Engineer: The target is a STAS domain-containing protein from Geobacter, possibly one domain of a longer chain. STAS domains are best known from sulfate transporters and bacterial anti-sigma factor antagonists. The binder is an antibody Fv, and residues are numbered sequentially along each chain.
Target sequence: MPEHADTTARIALSGNWSICCVTDRLSELTTHLGSLLAGREADASTSREICVRDVESIDASGCQLLAVFLRHLRRHGFAPTIVNQPEHVRSSMAMLGFDAELEGTGV
Starting binder: VH: EVQLVESGGGLVQPGGSLRLSCAASGFTSSIFEMHWVRQAPGKGLEWVAYILGNGALTSYADSVKGRFTISADTSKNTAYLQMNSLRAEDTAVYYCAREDLSLLLGIGFAYWGQGTLVTVSS VL: DIQMTQSPSSLSASVGDRVTITCRASQSIFFYTAWYQQKPGKAPKLLIYSASSLQSGVPSRFSGSGSGTDFTLTISSLQPEDFATYYCQQDDSLRRTFGQGTKVEIK

Backbone model:
């Protein structure tokens, strides 16, 4: 049974994160960011899991987009954690110099 | 069109107070946020303060912390900067500025007001 | 706070010249840098965001490059309207900091 689509604790990312598709991913992330910022309360929990289990492919453009999203979250006082990283996501982020963005990942 | 308009600048004595306003219009986002950035005469740009919503998150530069208070009335799309215990070094043009969140990769102040001059002099 | 050291502080150039301005961060800020142009009596104008992305409406003669700590703004062929002061900005933290500025003057 699927969970409620409108979650403030976990964000599930999926699909193709390569240059050909990054505009669609950007639109999806912008919607997630808008929802999180609209719900931001001074005393609310700031932990957010970013689940990347279903990310099919990722290149430099996708890595940059994900890194910018995490940074926007951190700048607004959230504590995002990337979870469920497939090997190809972990290796791509490391290869392209985004290691610091993966720091603090949970499993 | 997107506009940011500052008001409330003027001449004030050291130790005095002043309240600046920044009215935003033409934005379609349900998210309200605002930055204040100042520029002393002949000097560079200095970030001053930030607010999200009606104060869900605020942040201040060390140079103004404890003396300035940022606030907002999101129903009026307006941010305010209450400046207390003003000093000569607070003399500057004060800008409000805003990011374009529809461009997630577009980090940086895409929108600026025209600025309002604050002069702190006896 | 992250310091941004900008050089040169001023330069003189002729119309048609290639102009390069550099900015160095006191720590790695990945690609979280923006560049602004400011003319006397005017508010700053965003030129470049995320180190190399051109803001809408900005002429293609402006370009940005760099990552980590070293960043460059290039004007490929200087035009009369480009005589202004240029600022870099780190955008890695909520507490933004700007470079000291580079004044570009007509020779």
């Amino acid at each position: 049974m699927p969970e409620h689509a409108d979650t403030t604790a976990r964000i599930a990312l999926s699909g193709n994160w390569s240059i050909c598709c990054v505009t669609d991913r950007l639109s999806e992330l912008t919607t997630h960011l808008g929802s999180l910022l609209a719900g931001r309360e001074a005393d609310a929990s700031t932990s957010r899991e970013i689940c990347v289990r279903d990310v099919e492919s990722i290149d430099a453009s996708g890595c940059q987009l994900l890194a910018v999203f995490l940074r926007h979250l951190r700048r607004h006082g959230f504590a995002p954690t990337i979870v469920n990283q497939p090997e190809h996501v972990r290796s791509s982020m490391a290869m392209l110099g985004f290691d610091a963005e993966l720091e603090g990942t949970g499993v | 069109e997107v506009q940011l308009v500052e008001s409330g600048g003027g001449l004030v004595q050291p130790g005095g107070s002043l309240r600046l306003s920044c009215a935003a219009s033409g934005f379609t986002s349900s998210i309200f946020e605002m930055h204040w950035v100042r520029q002393a005469p002949g000097k560079g740009l200095e970030w001053v303060a930030y607010i999200l919503g009606n104060g869900a998150l605020t942040s201040y530069a060390d140079s103004v912390k404890g003396r300035f208070t940022i606030s907002a009335d999101t129903s009026k799309n307006t941010a305010y900067l209450q400046m207390n215990s003003l000093r000569a070094e607070d003399t500057a043009v004060y800008y409000c500025a805003r990011e374009d969140l529809s461009l997630l990769l577009g980090i940086g102040f895409a929108y600026w007001g025209q600025g309002t001059l604050v002069t702190v002099s006896s | 706070d992250i310091q941004m050291t900008q050089s040169p502080s001023s330069l003189s150039a002729s119309v048609g010249d290639r102009v390069t301005i550099t900015c160095r961060a006191s720590q790695s800020i990945f690609f979280y840098t923006a560049w602004y142009q400011q003319k006397p009596g005017k508010a700053p104008k965003l030129l470049i965001y995320s180190a190399s992305s051109l803001q809408s409406g900005v002429p293609s003669r402006f370009s940005g490059s760099g990552s980590g700590t070293d960043f460059t703004l290039t004007i490929s062929s200087l035009q009369p309207e480009d005589f202004a002061t240029y600022y870099c900005q780190q955008d890695d933290s909520l507490r933004r900091t700007f470079g000291q500025g580079t004044k570009v003057e007509i020779k």
What does the site look like?

Analyst: It is mostly helical: the target's L26 to A38 and Q64 to H76, plus F98, with loop residues R40 to A42 and G77 at the edge. Leucines, V68 and F69 make it greasy; R40, R71 and R75 add positive charge. Everything said here about structure or outcome comes from a model's prediction, not from an experiment. In the starting design, our first template, heavy-chain L104 packs against the target's L26, L29 and H72, and heavy-chain E99 forms a salt bridge with R75.

Engineer: First step: heavy-chain L57T with light-chain D92Y. Is this variant predicted to strengthen or weaken binding?

Analyst: Predicted to weaken it, so the template stays. Heavy-chain L57 rests against the target's H76, and light-chain D92 only grazes R71 and R75. The variant has no reliable modelled pose, so its new contacts are unknown. Tyrosine does remove a negative charge near two arginines, which may hurt, but the two mutations can't be separated.

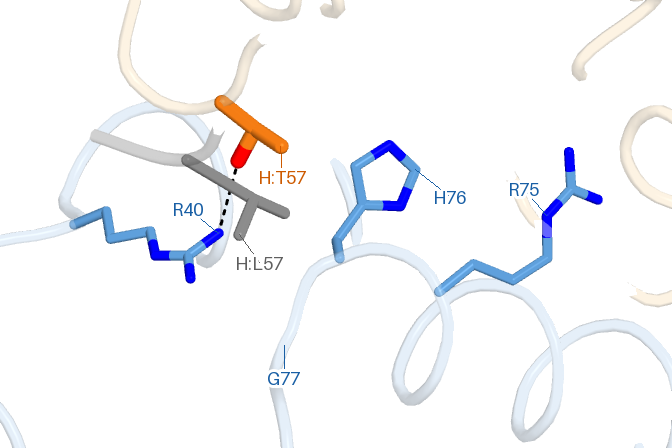
Close-up of heavy-chain L57T near the target's R40, R75, H76 and G77, with the old side chain gray, the new one orange and the target's residues blue. These views use one predicted model apiece and draw its polar contacts as dashes; the discussion ignores those that don't recur across predictions.

Engineer: Next, heavy-chain E33N, light-chain Y32I and light-chain D92G together. Briefly, what happens to binding?

Analyst: The prediction is that they impair it; the template is unchanged. Heavy-chain E33 hydrogen-bonds to the target's H76. Light-chain Y32 hydrogen-bonds to the backbone of A67 and packs against V68 and R71. Isoleucine has no side-chain polar group to keep that bond, a possible cost. Again the variant's pose is unreliable, and no single mutation can be blamed.

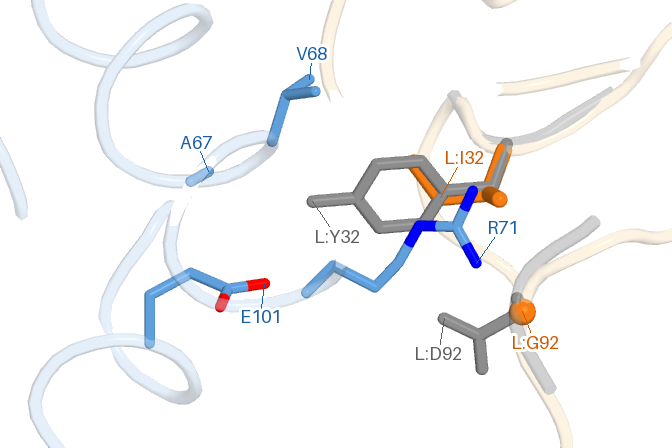
Close-up of light-chain Y32I and D92G, laid onto the earlier design's pose, with the target's A67, V68, R71 and E101.

Engineer: Quick one: do heavy-chain A56G, light-chain F30I and light-chain Y32S make the binder bind better?

Analyst: No, predicted binding gets worse, and the template holds. Heavy-chain A56 touches the target's R40, light-chain F30 lies loosely by G97 and E101, and Y32 has the contacts just described. All three side chains shrink, so lost contact area is a plausible reason. Without a trustworthy pose, that remains a guess about the set.

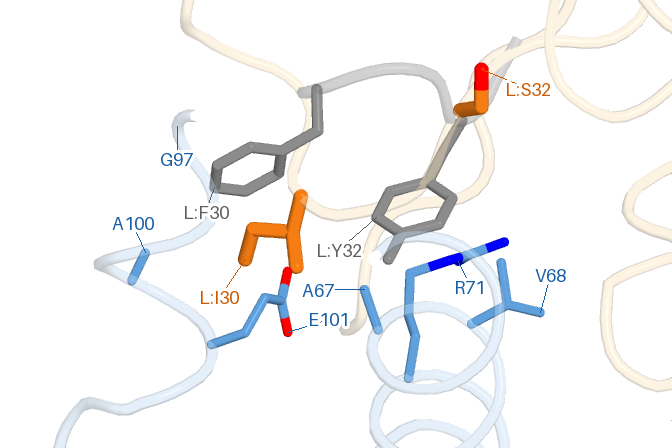
Close-up of light-chain Y32S and F30I, laid onto the earlier design's pose, with the target's A67, V68, R71, G97, A100 and E101.

Engineer: Now heavy-chain G53N, L103N and L104I. After these, does binding go down?

Analyst: No, it is predicted to go up, and all three mutations enter the template. I104 keeps L104's contacts with the target's L26, L29 and H72, including its backbone hydrogen bond to H72, and adds T30, L33, L65 and F69. The N53 side chain now hydrogen-bonds to the backbone of L37, and N103 reaches L26; neither position made a steady contact before. Heavy-chain I107 loses H72. The wider nonpolar contact at 104 probably helps, but the mutations share the credit.

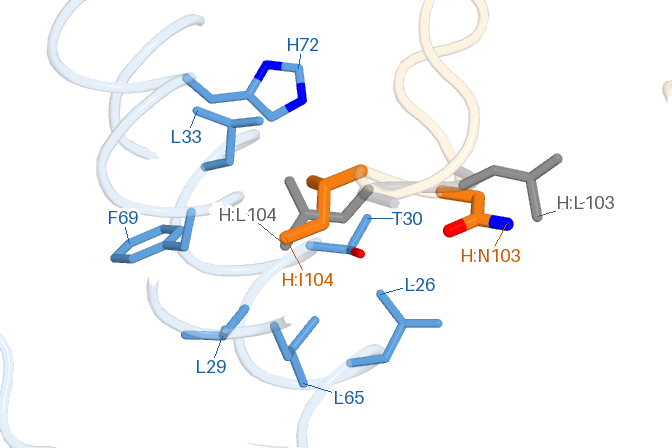
Close-up of heavy-chain L104I and L103N with the target's L26, L29, T30, L33, L65, F69 and H72.

Engineer: On that template, what is the likely effect of heavy-chain Y50N plus L57T?

Analyst: Likely a loss in binding, by the prediction, so neither is kept. Y50 gives up its hydrogen bond to the target's H76, and T57 only brushes that histidine. E33 picks up a bond to H76 and light-chain L94 packs on R75, but L52 loses R40, N53 loses its bond to L37 and L105 loses V68. Both new side chains are smaller, which may leave H76 less well covered.

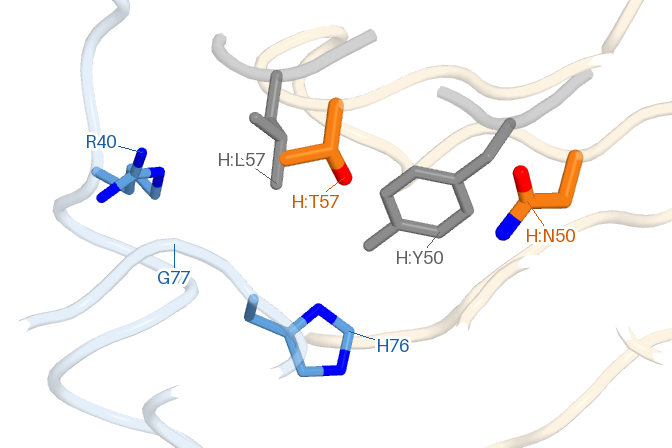
Close-up of heavy-chain L57T and Y50N with the target's R40, H76 and G77.

Engineer: Is the heavy-chain A56L, N103A, L105M variant worse at binding than the template?

Analyst: Yes, it is predicted to be worse, and the template stays. L56 keeps the target's R40 but drops E41. A103 is left with a faint contact to L26, as expected from a smaller side chain. M105 trades V68 for Q64, while I104 loses T30 and L65. Light-chain Y32 gains E101, evidently not enough to compensate. The three effects remain tangled.

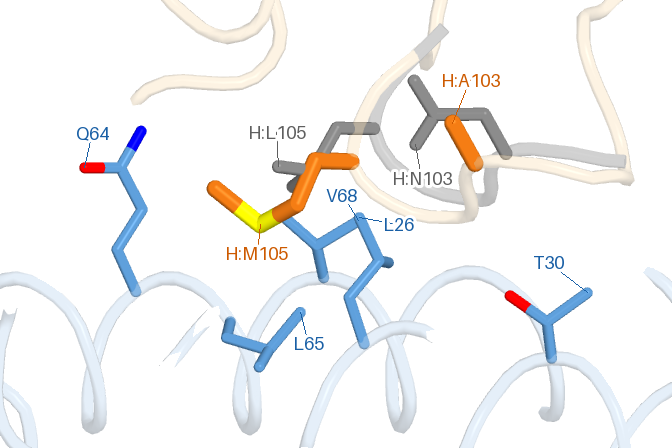
Close-up of heavy-chain L105M and N103A with the target's L26, T30, Q64, L65 and V68.

Engineer: Heavy-chain I31F, alone. Is it predicted to strengthen or weaken binding?

Analyst: Predicted to strengthen it, so F31 joins the template. Before and after, residue 31 packs against the target's G34, L37 and A38. The contact list therefore doesn't explain the gain; the larger aromatic side chain may simply cover more of this nonpolar surface. As a lone mutation, it earns the predicted improvement itself.

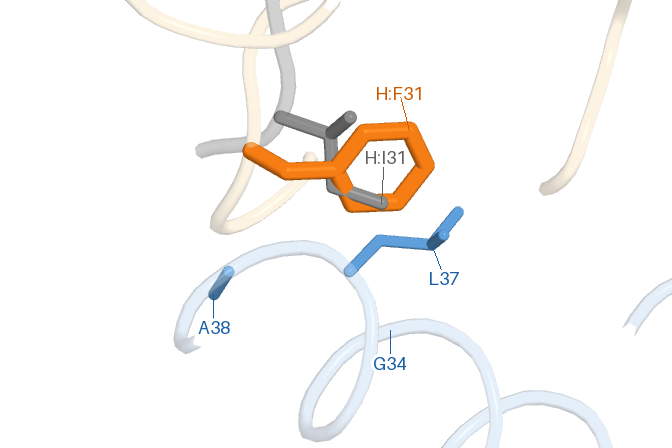
Close-up of heavy-chain I31F with the target's G34, L37 and A38.

Engineer: Heavy-chain G106L with light-chain Y32L: briefly, what about binding?

Analyst: The model expects an improvement, and both mutations are carried forward. L106 makes no lasting contact with the target, just like G106. L32 keeps R71 but gives up V68, while neighboring light-chain F30 gains A67 and V68. That added nonpolar contact may account for the gain, though which mutation drives it is unresolved.

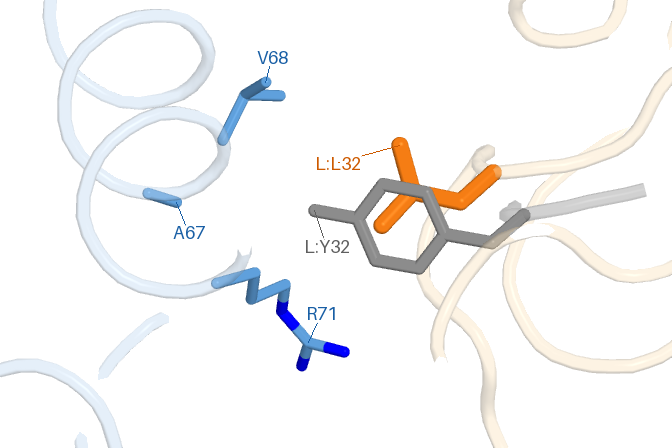
Close-up of light-chain Y32L with the target's A67, V68 and R71.

Engineer: Do heavy-chain E99V and I107R make it bind better?

Analyst: No, the variant is predicted to bind worse; the template is unchanged. E99 loses its salt bridge with the target's R75, because valine carries no charge. I107 only skims H72 and R75, and R107 finds no stable partner. L105 gains L29, L33 and F69, but I104 loses L26, L29 and its backbone bond to T30. The missing salt bridge is a likely cost, though R107 may contribute.

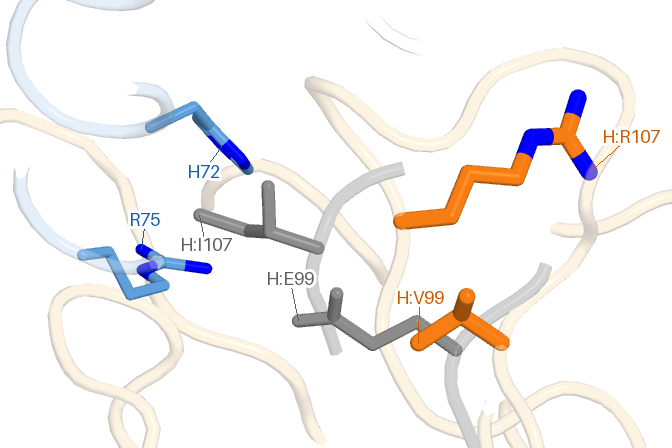
Close-up of heavy-chain I107R and E99V with the target's H72 and R75.

Engineer: Heavy-chain N103M by itself: does binding go down?

Analyst: No, it is predicted to stay level, so the template keeps N103. Both side chains pack against the target's L26. Since that contact survives, position 103 seems to tolerate either a polar or a nonpolar residue.

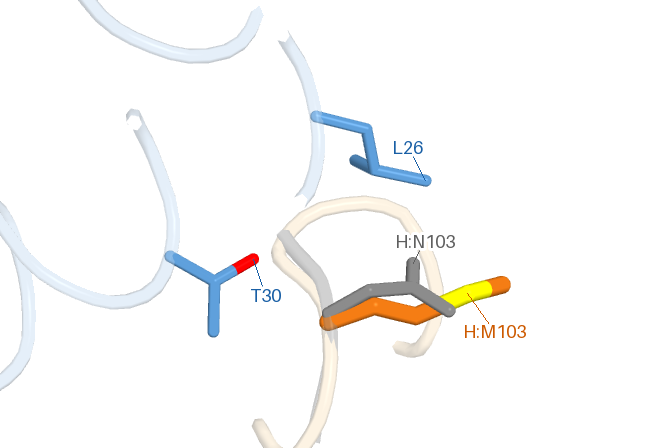
Close-up of heavy-chain N103M with the target's L26 and T30.

Engineer: What is the likely effect of heavy-chain N103F with light-chain F31G?

Analyst: Likely a large loss in predicted binding, and the template stays. F103 leaves the target's L26 and only brushes T30. Glycine has no side chain to replace F31's contact with V68. I104 also loses T30, L65 and V68. Fewer nonpolar contacts fit the result, but the pair can't be split.

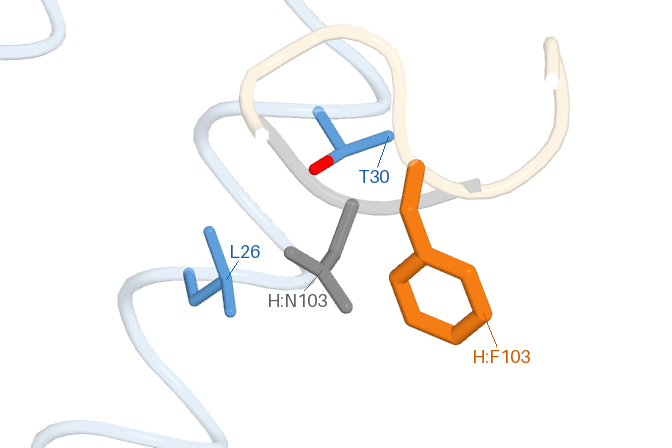
Close-up of heavy-chain N103F with the target's L26 and T30.

Engineer: Is the heavy-chain L105K, light-chain I29P variant worse than the template?

Analyst: Yes, far worse by prediction, so neither mutation is adopted. K105 holds the target's L26 but loses V68, and light-chain P29 loses a weak touch on R71. The whole pose shifts, and heavy-chain F31 and light-chain F30 lose contacts too. A positive charge in a greasy area is a plausible problem, but proline could equally be involved.

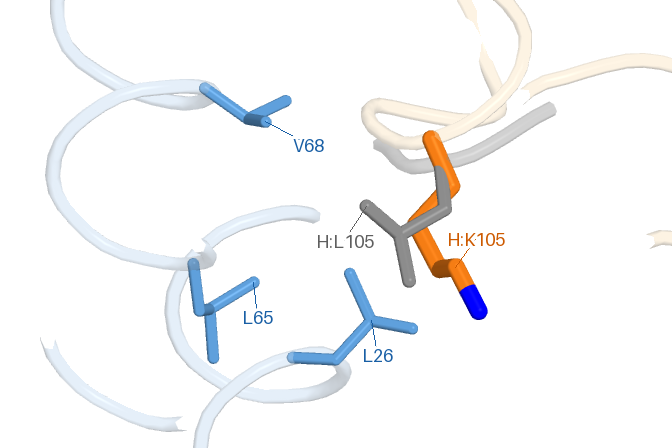
Close-up of heavy-chain L105K with the target's L26, L65 and V68.

Engineer: Light-chain L32I alone: stronger or weaker?

Analyst: Neither; predicted binding stays about the same, and the template keeps L32. Both residues pack against the target's R71. F30 loses V68, without a visible penalty. Leucine and isoleucine are similar in size and polarity, which fits the tie.

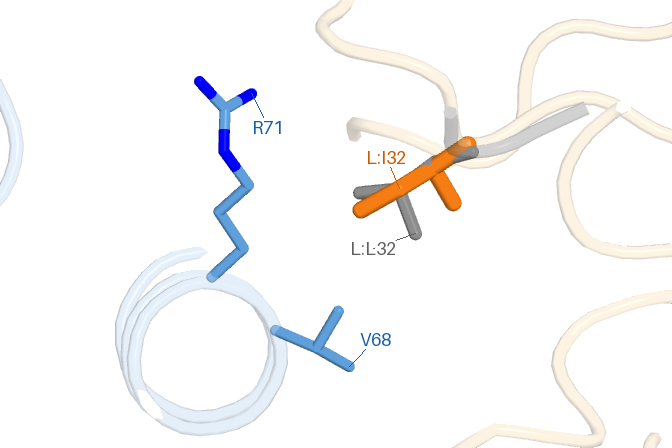
Close-up of light-chain L32I with the target's V68 and R71.

Engineer: Briefly, heavy-chain L52Q plus light-chain L94I, and binding?

Analyst: No real effect is predicted, and the template stands. Q52 swaps packing on the target's L37 and R40 for a hydrogen bond to R40. I94 still has only slight contact, now with R75 and H76. Heavy-chain S30 gains a bond to G34's backbone, while F31 loses A38. Gains and losses may roughly cancel.

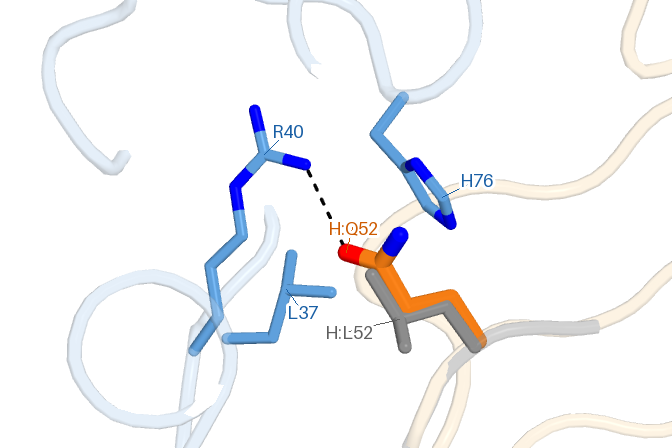
Close-up of heavy-chain L52Q with the target's L37, R40 and H76.

Engineer: Does the combination of heavy-chain Y50E, light-chain L32Y and light-chain L94M bind better?

Analyst: No, worse, according to the prediction, so the template is kept. E50 gains a salt bridge with the target's R75, and Y32 adds a hydrogen bond to E101 while keeping R71. M94 changes little. However, heavy-chain F31 loses G34 and A38, and L52 loses L37. Lost nonpolar packing may outweigh the new polar contacts, but no one mutation can be singled out.

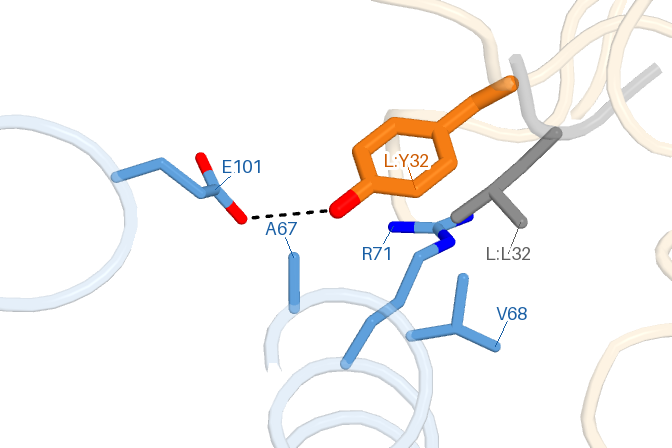
Close-up of light-chain L32Y with the target's A67, V68, R71 and E101.

Engineer: Heavy-chain I104E with light-chain F30S: does binding go down?

Analyst: Yes, it is predicted to go down, and the template remains. I104 touches eight target residues, from L26 to H72; E104 only grazes L26 and T30. Light-chain F30 packs on five, including V68 and F98, while S30 has just a weak touch on E101. L101 and L105 gain a few contacts. A charged and a small polar side chain are poor substitutes for greasy ones here, though their shares are unknown.

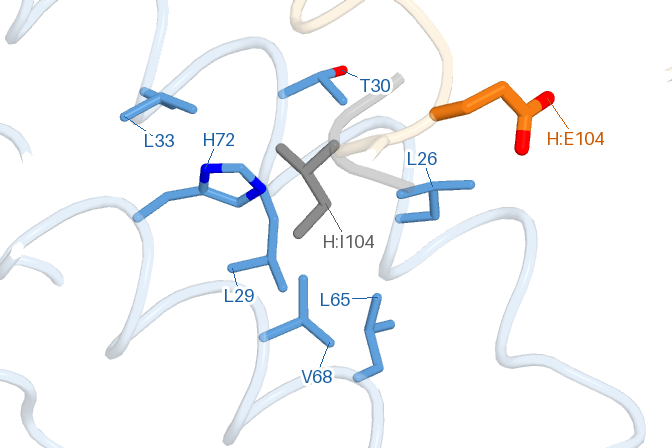
Close-up of heavy-chain I104E with the target's L26, L29, T30, L33, L65, V68 and H72.

Engineer: Which design comes out on top overall?

Analyst: The template from the G106L and Y32L step. It carries heavy-chain I31F, G53N, L103N, L104I and G106L, and light-chain Y32L. It is predicted to bind far better than the starting design, with a confidently modelled interface.
Best design: VH: EVQLVESGGGLVQPGGSLRLSCAASGFTSSFFEMHWVRQAPGKGLEWVAYILNNGALTSYADSVKGRFTISADTSKNTAYLQMNSLRAEDTAVYYCAREDLSNILLIGFAYWGQGTLVTVSS VL: DIQMTQSPSSLSASVGDRVTITCRASQSIFFLTAWYQQKPGKAPKLLIYSASSLQSGVPSRFSGSGSGTDFTLTISSLQPEDFATYYCQQDDSLRRTFGQGTKVEIK

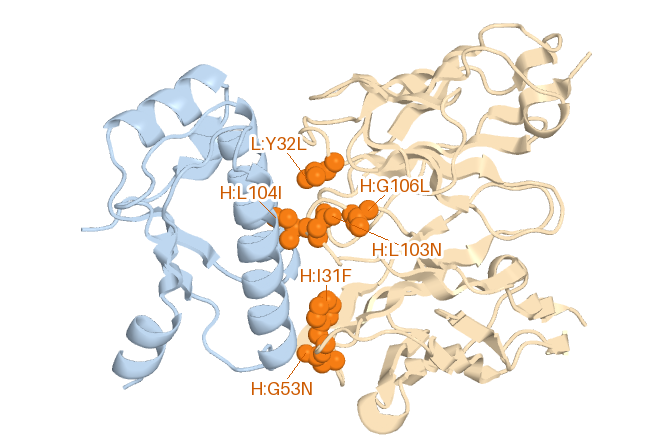
The whole final complex, with the target pale blue, the binder pale orange and the side chains that differ from the start shown as orange spheres.

Engineer: So what does this target want from a binder?

Analyst: The predictions favor a greasy core with charge at its edge. Heavy-chain 104 is the center: isoleucine meets both helical stretches, and the set with glutamate there fares worse. Heavy-chain 31 favors phenylalanine over isoleucine, the clearest lesson because that mutation was tried alone. Keep leucine at heavy-chain 105; sets with methionine or lysine there do worse. Light-chain F30 and F31 also supply nonpolar contact, and sets that shrink either one lose.

At light-chain 32, leucine and isoleucine look equivalent; sets with serine or a return to tyrosine score worse in prediction, but other mutations came along. Heavy-chain 103 accepts asparagine or methionine, whereas the sets with alanine or phenylalanine lose.

Around the target's arginines, the predictions favor acids: heavy-chain E99 pairs with R75, and light-chain D92 with R71. Light-chain R96 still sits near R75 with the same charge, an untested weak point. An extra acid isn't automatically useful, as the Y50E set shows. At the edge, heavy-chain N53 bonds to the backbones of L37 and R40, and L57 covers H76; both sets with threonine at 57 do worse. Avoid charge in the greasy core, and be wary of trimming side chains that fill it.